Design review of a nanobody against a bacteriophage protein

Target, a bacteriophage protein: MSCDKKRLAFVYLFEYKYMQSDEKPLFWVGSSKKDLCALPAEVRQFFGHALDVAQRGSHHQAAKVLRSFGGAGVLEIVEDDAAGTYRAVYTVRYREAVFVLHCFQKKSKCGIATPSEEMDIVRSRLKVVEILAKELRSGKTYH

Starting nanobody, numbered sequentially along its chain: QVQLQESGGGLVQAGGSLRLSCAASGNISDFLIMGWYRQAPGKEREFVAAILFLGGTLYADSVKGRFTISRDNAKNTVYLQMNSLKPEDTAVYYCASNLDTYWGQGTQVTVSS

Predicted structure:
Amino acid sequence: MSCDKKRLAFVYLFEYKYMQSDEKPLFWVGSSKKDLCALPAEVRQFFGHALDVAQRGSHHQAAKVLRSFGGAGVLEIVEDDAAGTYRAVYTVRYREAVFVLHCFQKKSKCGIATPSEEMDIVRSRLKVVEILAKELRSGKTYH
Amino acid sequence: QVQLQESGGGLVQAGGSLRLSCAASGNISDFLIMGWYRQAPGKEREFVAAILFLGGTLYADSVKGRFTISRDNAKNTVYLQMNSLKPEDTAVYYCASNLDTYWGQGTQVTVSS
């Protein structure tokens, strides 16, 4: 319909950045960046490396596919330290970006609803990612 | 850095309509995903609707067909048109940016029977 300057600037910035790099950009969904930044330094470094590998089109050897997400290319990486077990969940199936869906500390087995609650967050954020990726792809219809 | 200001809450009879507004300020990158959540007394905050910068939308099943989210990118404002309101829609409604990253203060919506 109308091509206002804000819409065109948005499409151009995403298209330009994506086309000028061999690496996918990172997109931090919801609080995922804040949550990762709150983790211990060595865990942050480990997850940062795994995300960098994903941005280059590979996957970290320790990353596992989360099958419950229908083969959407949703990966989980796990790191332990003295304070506990930490997880990061991200996507690799979209050409537009690596989407970081969720970062959290796995509570002990005595947590009542912790695994289900964390996966519900991932599931809901993935729904938004599906729409966002479509919008980013639509901005490249000239190709 | 994102500031969100909600308006439009209030008391309305069941079957009625209400329109919420959320004025946002900040960089364009902070507005890629905008949305509404709500929290009823004694319940957890729940997702209502989201709208992306180019107009893609997502709705909770409980509000599909009754609520419409829209945005005016020139004014950096997001709207929630709520029709066919029910008492169970009574809650504090929160505007949010990038899902749950930045929050407004909330606006009370009360639907009387």

All structures and binding effects here are model predictions, and experiments might show otherwise.

1. L58Y changes a CDR2 leucine that rests against the target's helical residues Lys127 and Ile131. The variant scores below the starting design, which remains the running best. The model cannot place it reliably, so its contacts are unknown. A rigid aromatic ring may fit this part of the helix less well than leucine.

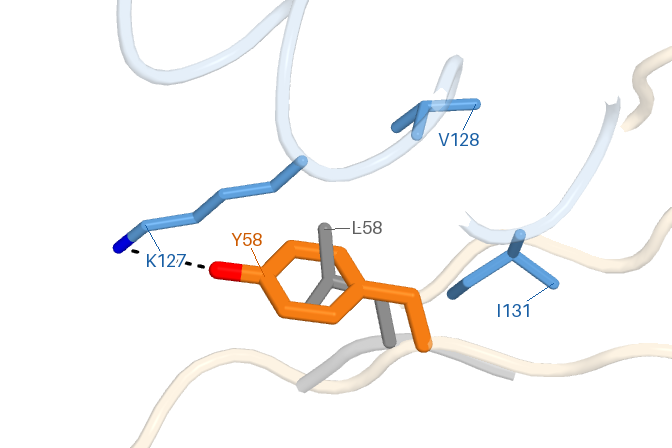
L58Y beside target Lys127, Val128 and Ile131, with the old side chain gray, the new one orange and target residues blue. In every panel, a dashed line is a polar contact in that particular model; the text follows the consensus of the predictions, so the two can differ.

2. N98Q lengthens a CDR3 asparagine that hydrogen-bonds to the target backbone at Trp28 and Gly30. Predicted binding is sharply reduced, and no dependable pose emerges. Glutamine keeps the amide but adds a methylene. Backbone partners have little freedom to adjust, so the longer side chain probably overshoots them.

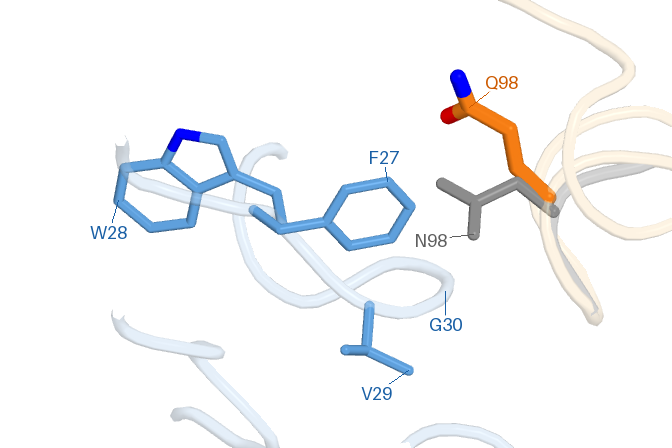
N98Q, overlaid on the earlier pose, with target Phe27, Trp28, Val29 and Gly30.

3. I33V trims a carbon from a CDR1 isoleucine that lies against target Phe27 and Val128. The swap is predicted to weaken binding. The resulting pose is uncertain, but isoleucine bridges a strand and a helix of the target, and valine may leave that hydrophobic space underfilled.

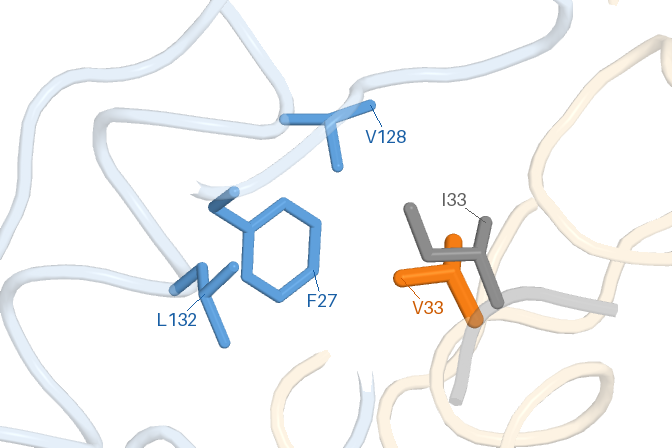
I33V with target Phe27, Val128 and Leu132.

4. L32K/T101I alters two loops. In CDR1, Leu32 touches target Phe10 and Phe27; in CDR3, Thr101 hydrogen-bonds to the backbone of target Gly30. The pair scores far below the running best and gives no trustworthy structure. Placing a charge against two phenylalanines could be costly, although its effect cannot be separated from that of the threonine swap.

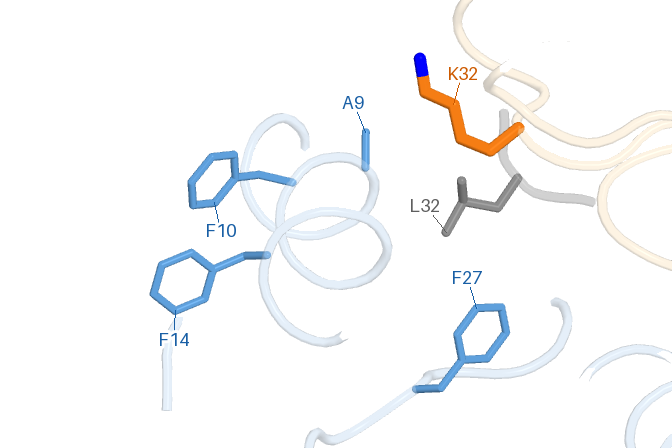
L32K with target Ala9, Phe10, Phe14 and Phe27.

5. F53H/D100S replaces CDR2 Phe53, which leans on target Lys6 and Phe10, and CDR3 Asp100, which forms a salt bridge with target Arg125 and a hydrogen bond to the Ser31 backbone. Together the swaps are predicted to impair binding. The new contacts are unresolved. Serine cannot keep the salt bridge and histidine is more polar than phenylalanine, so either could contribute.

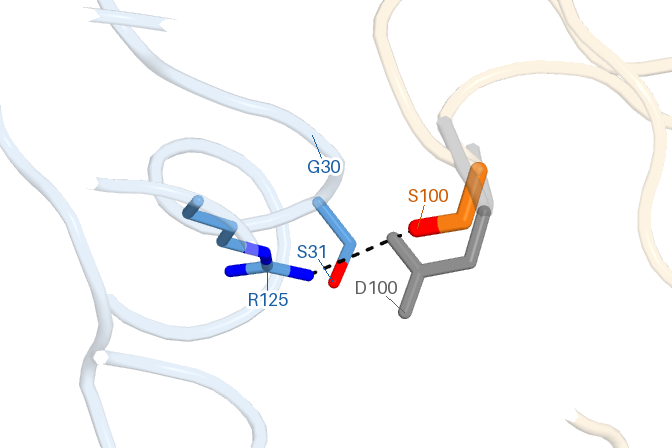
D100S with target Gly30, Ser31 and Arg125.

6. L54K/D100E lengthens that same aspartate and replaces CDR2 Leu54, which contacts target Arg7, Phe10 and Glu135 and bonds to Glu135 through its backbone. This variant is predicted to bind much more weakly, with no settled pose. Lysine may be repelled by target Arg7, or glutamate may carry its charge too far out to preserve the aspartate's bonds.

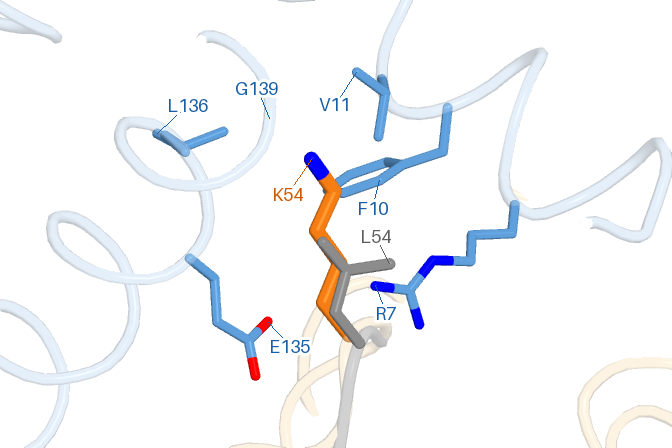
L54K, overlaid on the earlier pose, with target Arg7, Phe10, Val11, Glu135, Leu136 and Gly139.

7. I33V/L58D/T101E changes the binder's contacts with target Phe27 and Val128, with Lys127 and Ile131, and with Gly30, respectively. Predicted binding is greatly reduced, and the complex cannot be modelled with confidence. I33V was already unfavorable alone, and an aspartate against hydrophobic target Ile131 may add a penalty, but this trial cannot apportion the loss.

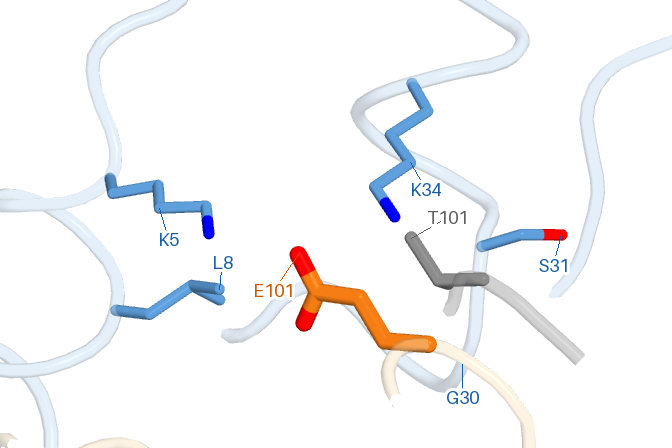
T101E with target Lys5, Leu8, Gly30, Ser31 and Lys34.

8. L52N/F53L swaps neighbors in CDR2. Leu52 sits on target Ile131, Leu132 and Glu135, while Phe53 meets target Lys6 and Phe10. The result scores well below the running best, still the starting design. Its geometry is uncertain. A polar amide on the helix and the removal of an aromatic ring could both erode hydrophobic packing.

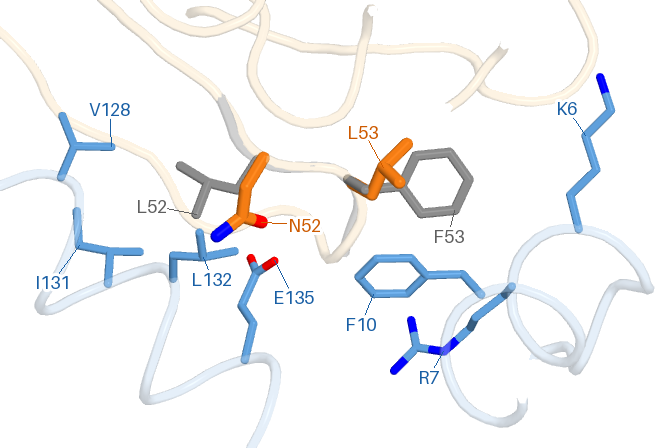
L52N/F53L, overlaid on the earlier pose, with target Lys6, Arg7, Phe10, Val128, Ile131, Leu132 and Glu135.

9. T101E alone replaces the CDR3 threonine that hydrogen-bonds to the backbone of target Gly30. It is predicted to strengthen binding greatly and becomes the running best. Glu101 rests against Gly30 without that hydrogen bond, and binder Leu58 loses its packing against target Lys127. These contacts do not explain the gain. The result does suggest that the loss in trial 7 came from the accompanying swaps.

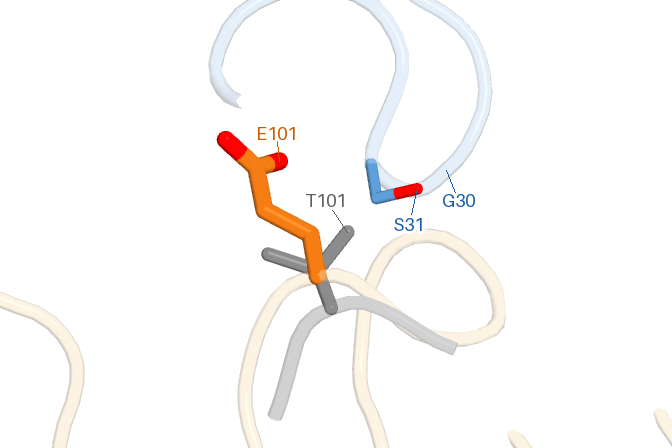
T101E with target Gly30 and Ser31.

10. I28K/N98H/L99V is built on the Glu101 design. In CDR1, Ile28 touches target Phe10; in CDR3, Asn98 bonds to the backbone of target Trp28 and Gly30, and Leu99 lies against target Arg125 and Val128. The combination is predicted to impair binding severely and yields no reliable pose. Losing the asparagine is a plausible cause, given trial 2, though the added charge or the shorter valine may also matter.

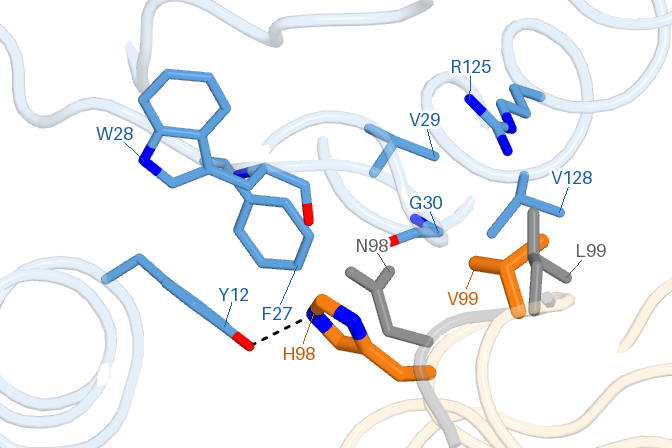
N98H/L99V with target Tyr12, Phe27, Trp28, Val29, Gly30, Arg125 and Val128.

11. I33R/L52T/L99K replaces an aliphatic residue in each CDR. Ile33 contacts target Phe27, Val128 and Leu132; Leu52 contacts target Ile131, Leu132 and Glu135; and Leu99 contacts target Arg125 and Val128. The variant scores far below the running best. Its placement is unresolved, but two positive charges and a small polar residue probably make a poor cover for this largely hydrophobic surface.

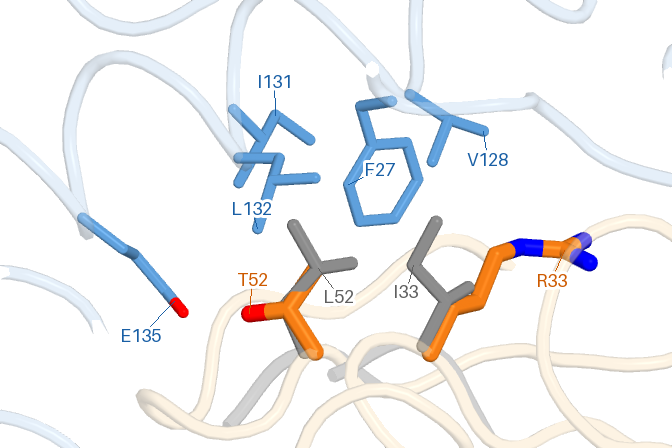
I33R/L52T, overlaid on the earlier pose, with target Phe27, Val128, Ile131, Leu132 and Glu135.

12. L52S/T57S shrinks two CDR2 residues: Leu52, on target Ile131, Leu132 and Glu135, and Thr57, which only grazes Ile131. Predicted binding is much reduced. The nanobody shifts, with Ser52 hydrogen-bonding to Glu135 and Ser57 still grazing Ile131. Binder Ile33 leaves target Phe27, and binder Leu54 loses its contact with Arg7 and its backbone bond to Glu135. Binder Leu54, Asn98 and Glu101 gain packing against target Thr141, Gly30 and Ser31, respectively. The new contacts apparently cannot make up for the lost hydrophobic fit.

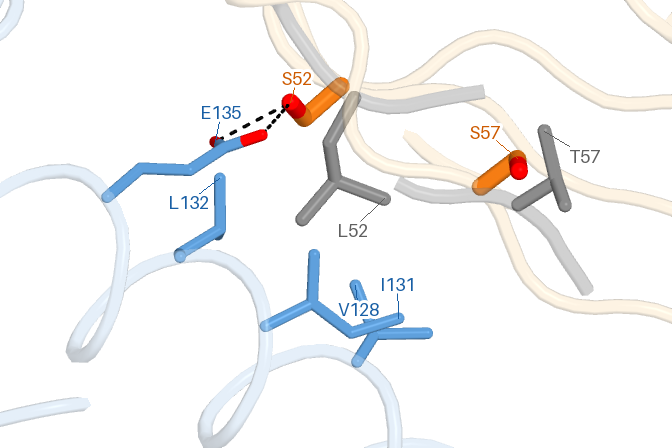
L52S/T57S with target Val128, Ile131, Leu132 and Glu135.

13. L52R/E101Q puts arginine in place of the same helix-facing leucine and neutralizes binder Glu101, which rests on target Gly30. The variant is predicted to bind far more weakly, and the model finds no convincing arrangement. Although arginine could in principle pair with target Glu135, burying its charge beside Ile131 and Leu132 may cost more than that pairing returns.

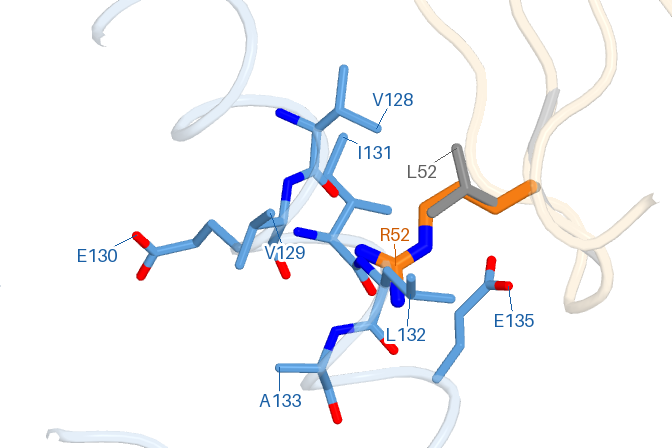
L52R, overlaid on the earlier pose, with target Val128, Val129, Glu130, Ile131, Leu132, Ala133 and Glu135.

14. L52M/E101Q changes the same two binder residues, one on the target helix and the other on target Gly30. This pair scores above the running best, and both swaps are carried forward. Met52 keeps the contacts with target Ile131, Leu132 and Glu135 and also reaches Val128, while Gln101 stays against Gly30. A flexible hydrophobic chain probably suits this surface. Only position 52 differs from trial 13, which ties that loss to arginine, but neither swap here is tested alone.

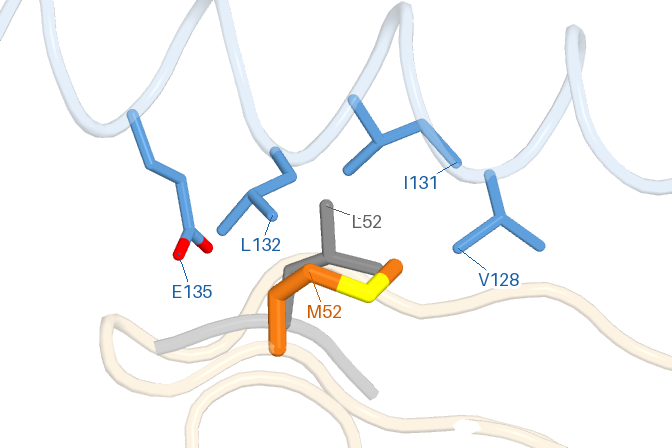
L52M with target Val128, Ile131, Leu132 and Glu135.

15. S29V/L54G/G55R changes CDR1 Ser29, which has no stable target contact, and two CDR2 residues whose backbones bond to target Glu135. Of these, Leu54 also lies against target Arg7 and Glu135. The set is predicted to improve binding and becomes the running best. Val29 still makes no lasting contact. Gly54 and Arg55 keep the Glu135 bonds, while Gly54 adds a backbone bond to target Lys140 and Arg55 bonds to the backbone of target His143. Binder Ile28 and Phe31 now meet target Tyr142. Binder Phe53 gains target Leu132 but loses its backbone bond to Glu135, and binder Met52 leaves target Val128. The altered loop may make room for the target's C-terminal tail, though no single swap can be credited.

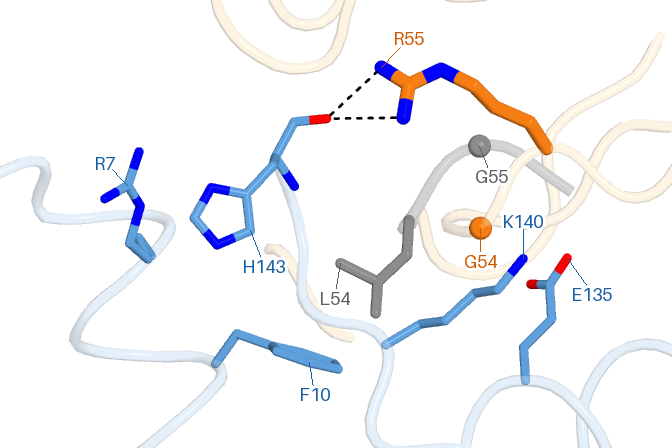
L54G/G55R with target Arg7, Phe10, Glu135, Lys140 and His143.

16. F53H/L58F changes binder Phe53, now surrounded by target Phe10, Leu132, Glu135, Leu136, Lys140, Thr141 and Tyr142, and binder Leu58, which only brushes target Lys127, Val128 and Ile131. The pair is predicted to weaken binding sharply, leaving the pose in doubt and the running best unchanged. Histidine may be too polar for this pocket, and the ring at position 58 may fit poorly, as tyrosine seemed to in trial 1.

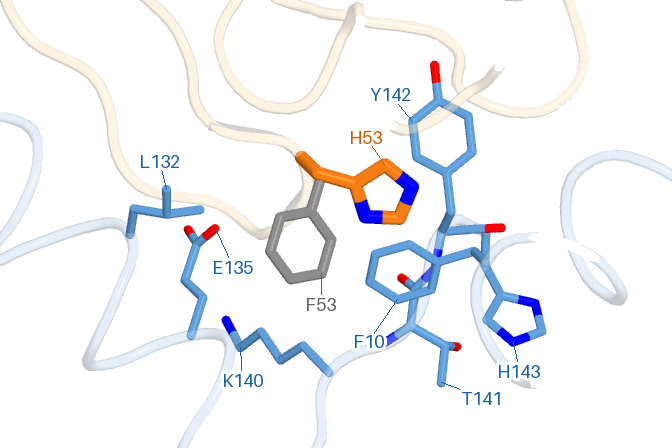
F53H, overlaid on the earlier pose, with target Phe10, Leu132, Glu135, Lys140, Thr141, Tyr142 and His143.

The best design overall comes from trial 15 and carries S29V/L52M/L54G/G55R/T101Q. It scores far above the start, and its interface is modelled with confidence.

Final sequence: QVQLQESGGGLVQAGGSLRLSCAASGNIVDFLIMGWYRQAPGKEREFVAAIMFGRGTLYADSVKGRFTISRDNAKNTVYLQMNSLKPEDTAVYYCASNLDQYWGQGTQVTVSS

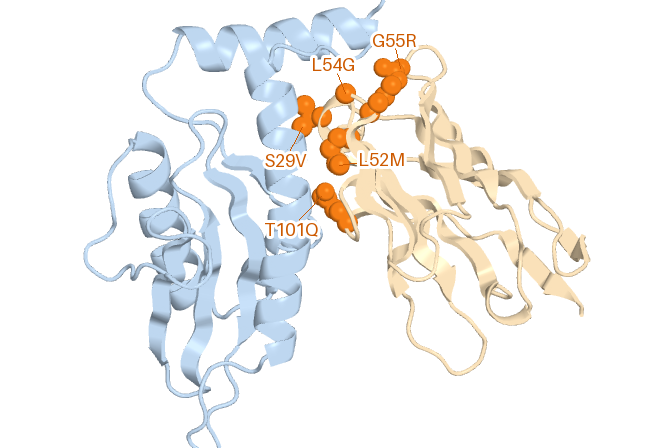
The final complex, with the target pale blue, the binder pale orange and side chains that differ from the start as orange spheres.

The predictions favor a binder that covers the target's Phe10, Phe27 and the helix face from Val128 to Leu136 with hydrophobic side chains. Binder Leu32, Ile33, Met52, Phe53 and Leu99 provide that cover. Position 33 prefers isoleucine to valine, and position 52 accepts leucine or methionine. Every variant with a polar or charged residue at one of these five positions scores lower, although each also carries other swaps.

Around this core, the predictions favor closely fitted polar contacts. Binder Asn98 needs its short amide for the target backbone at Trp28 and Gly30. Binder Asp100 pairs with target Arg125 and is best kept, though it is only ever changed in combination. At binder position 101, glutamate is strongly preferred to threonine, and glutamine serves alongside Met52. The CDR2 backbone at positions 54 to 56 holds target Glu135. With Gly54 and Arg55 present, the target's tail is also engaged, and its Tyr142 touches CDR1 and hydrogen-bonds to framework Arg71 and Asn76.

The predictions argue against enlarging binder Asn98, shortening Ile33, replacing Phe53, putting an aromatic ring at position 58, or bringing charge into the hydrophobic core.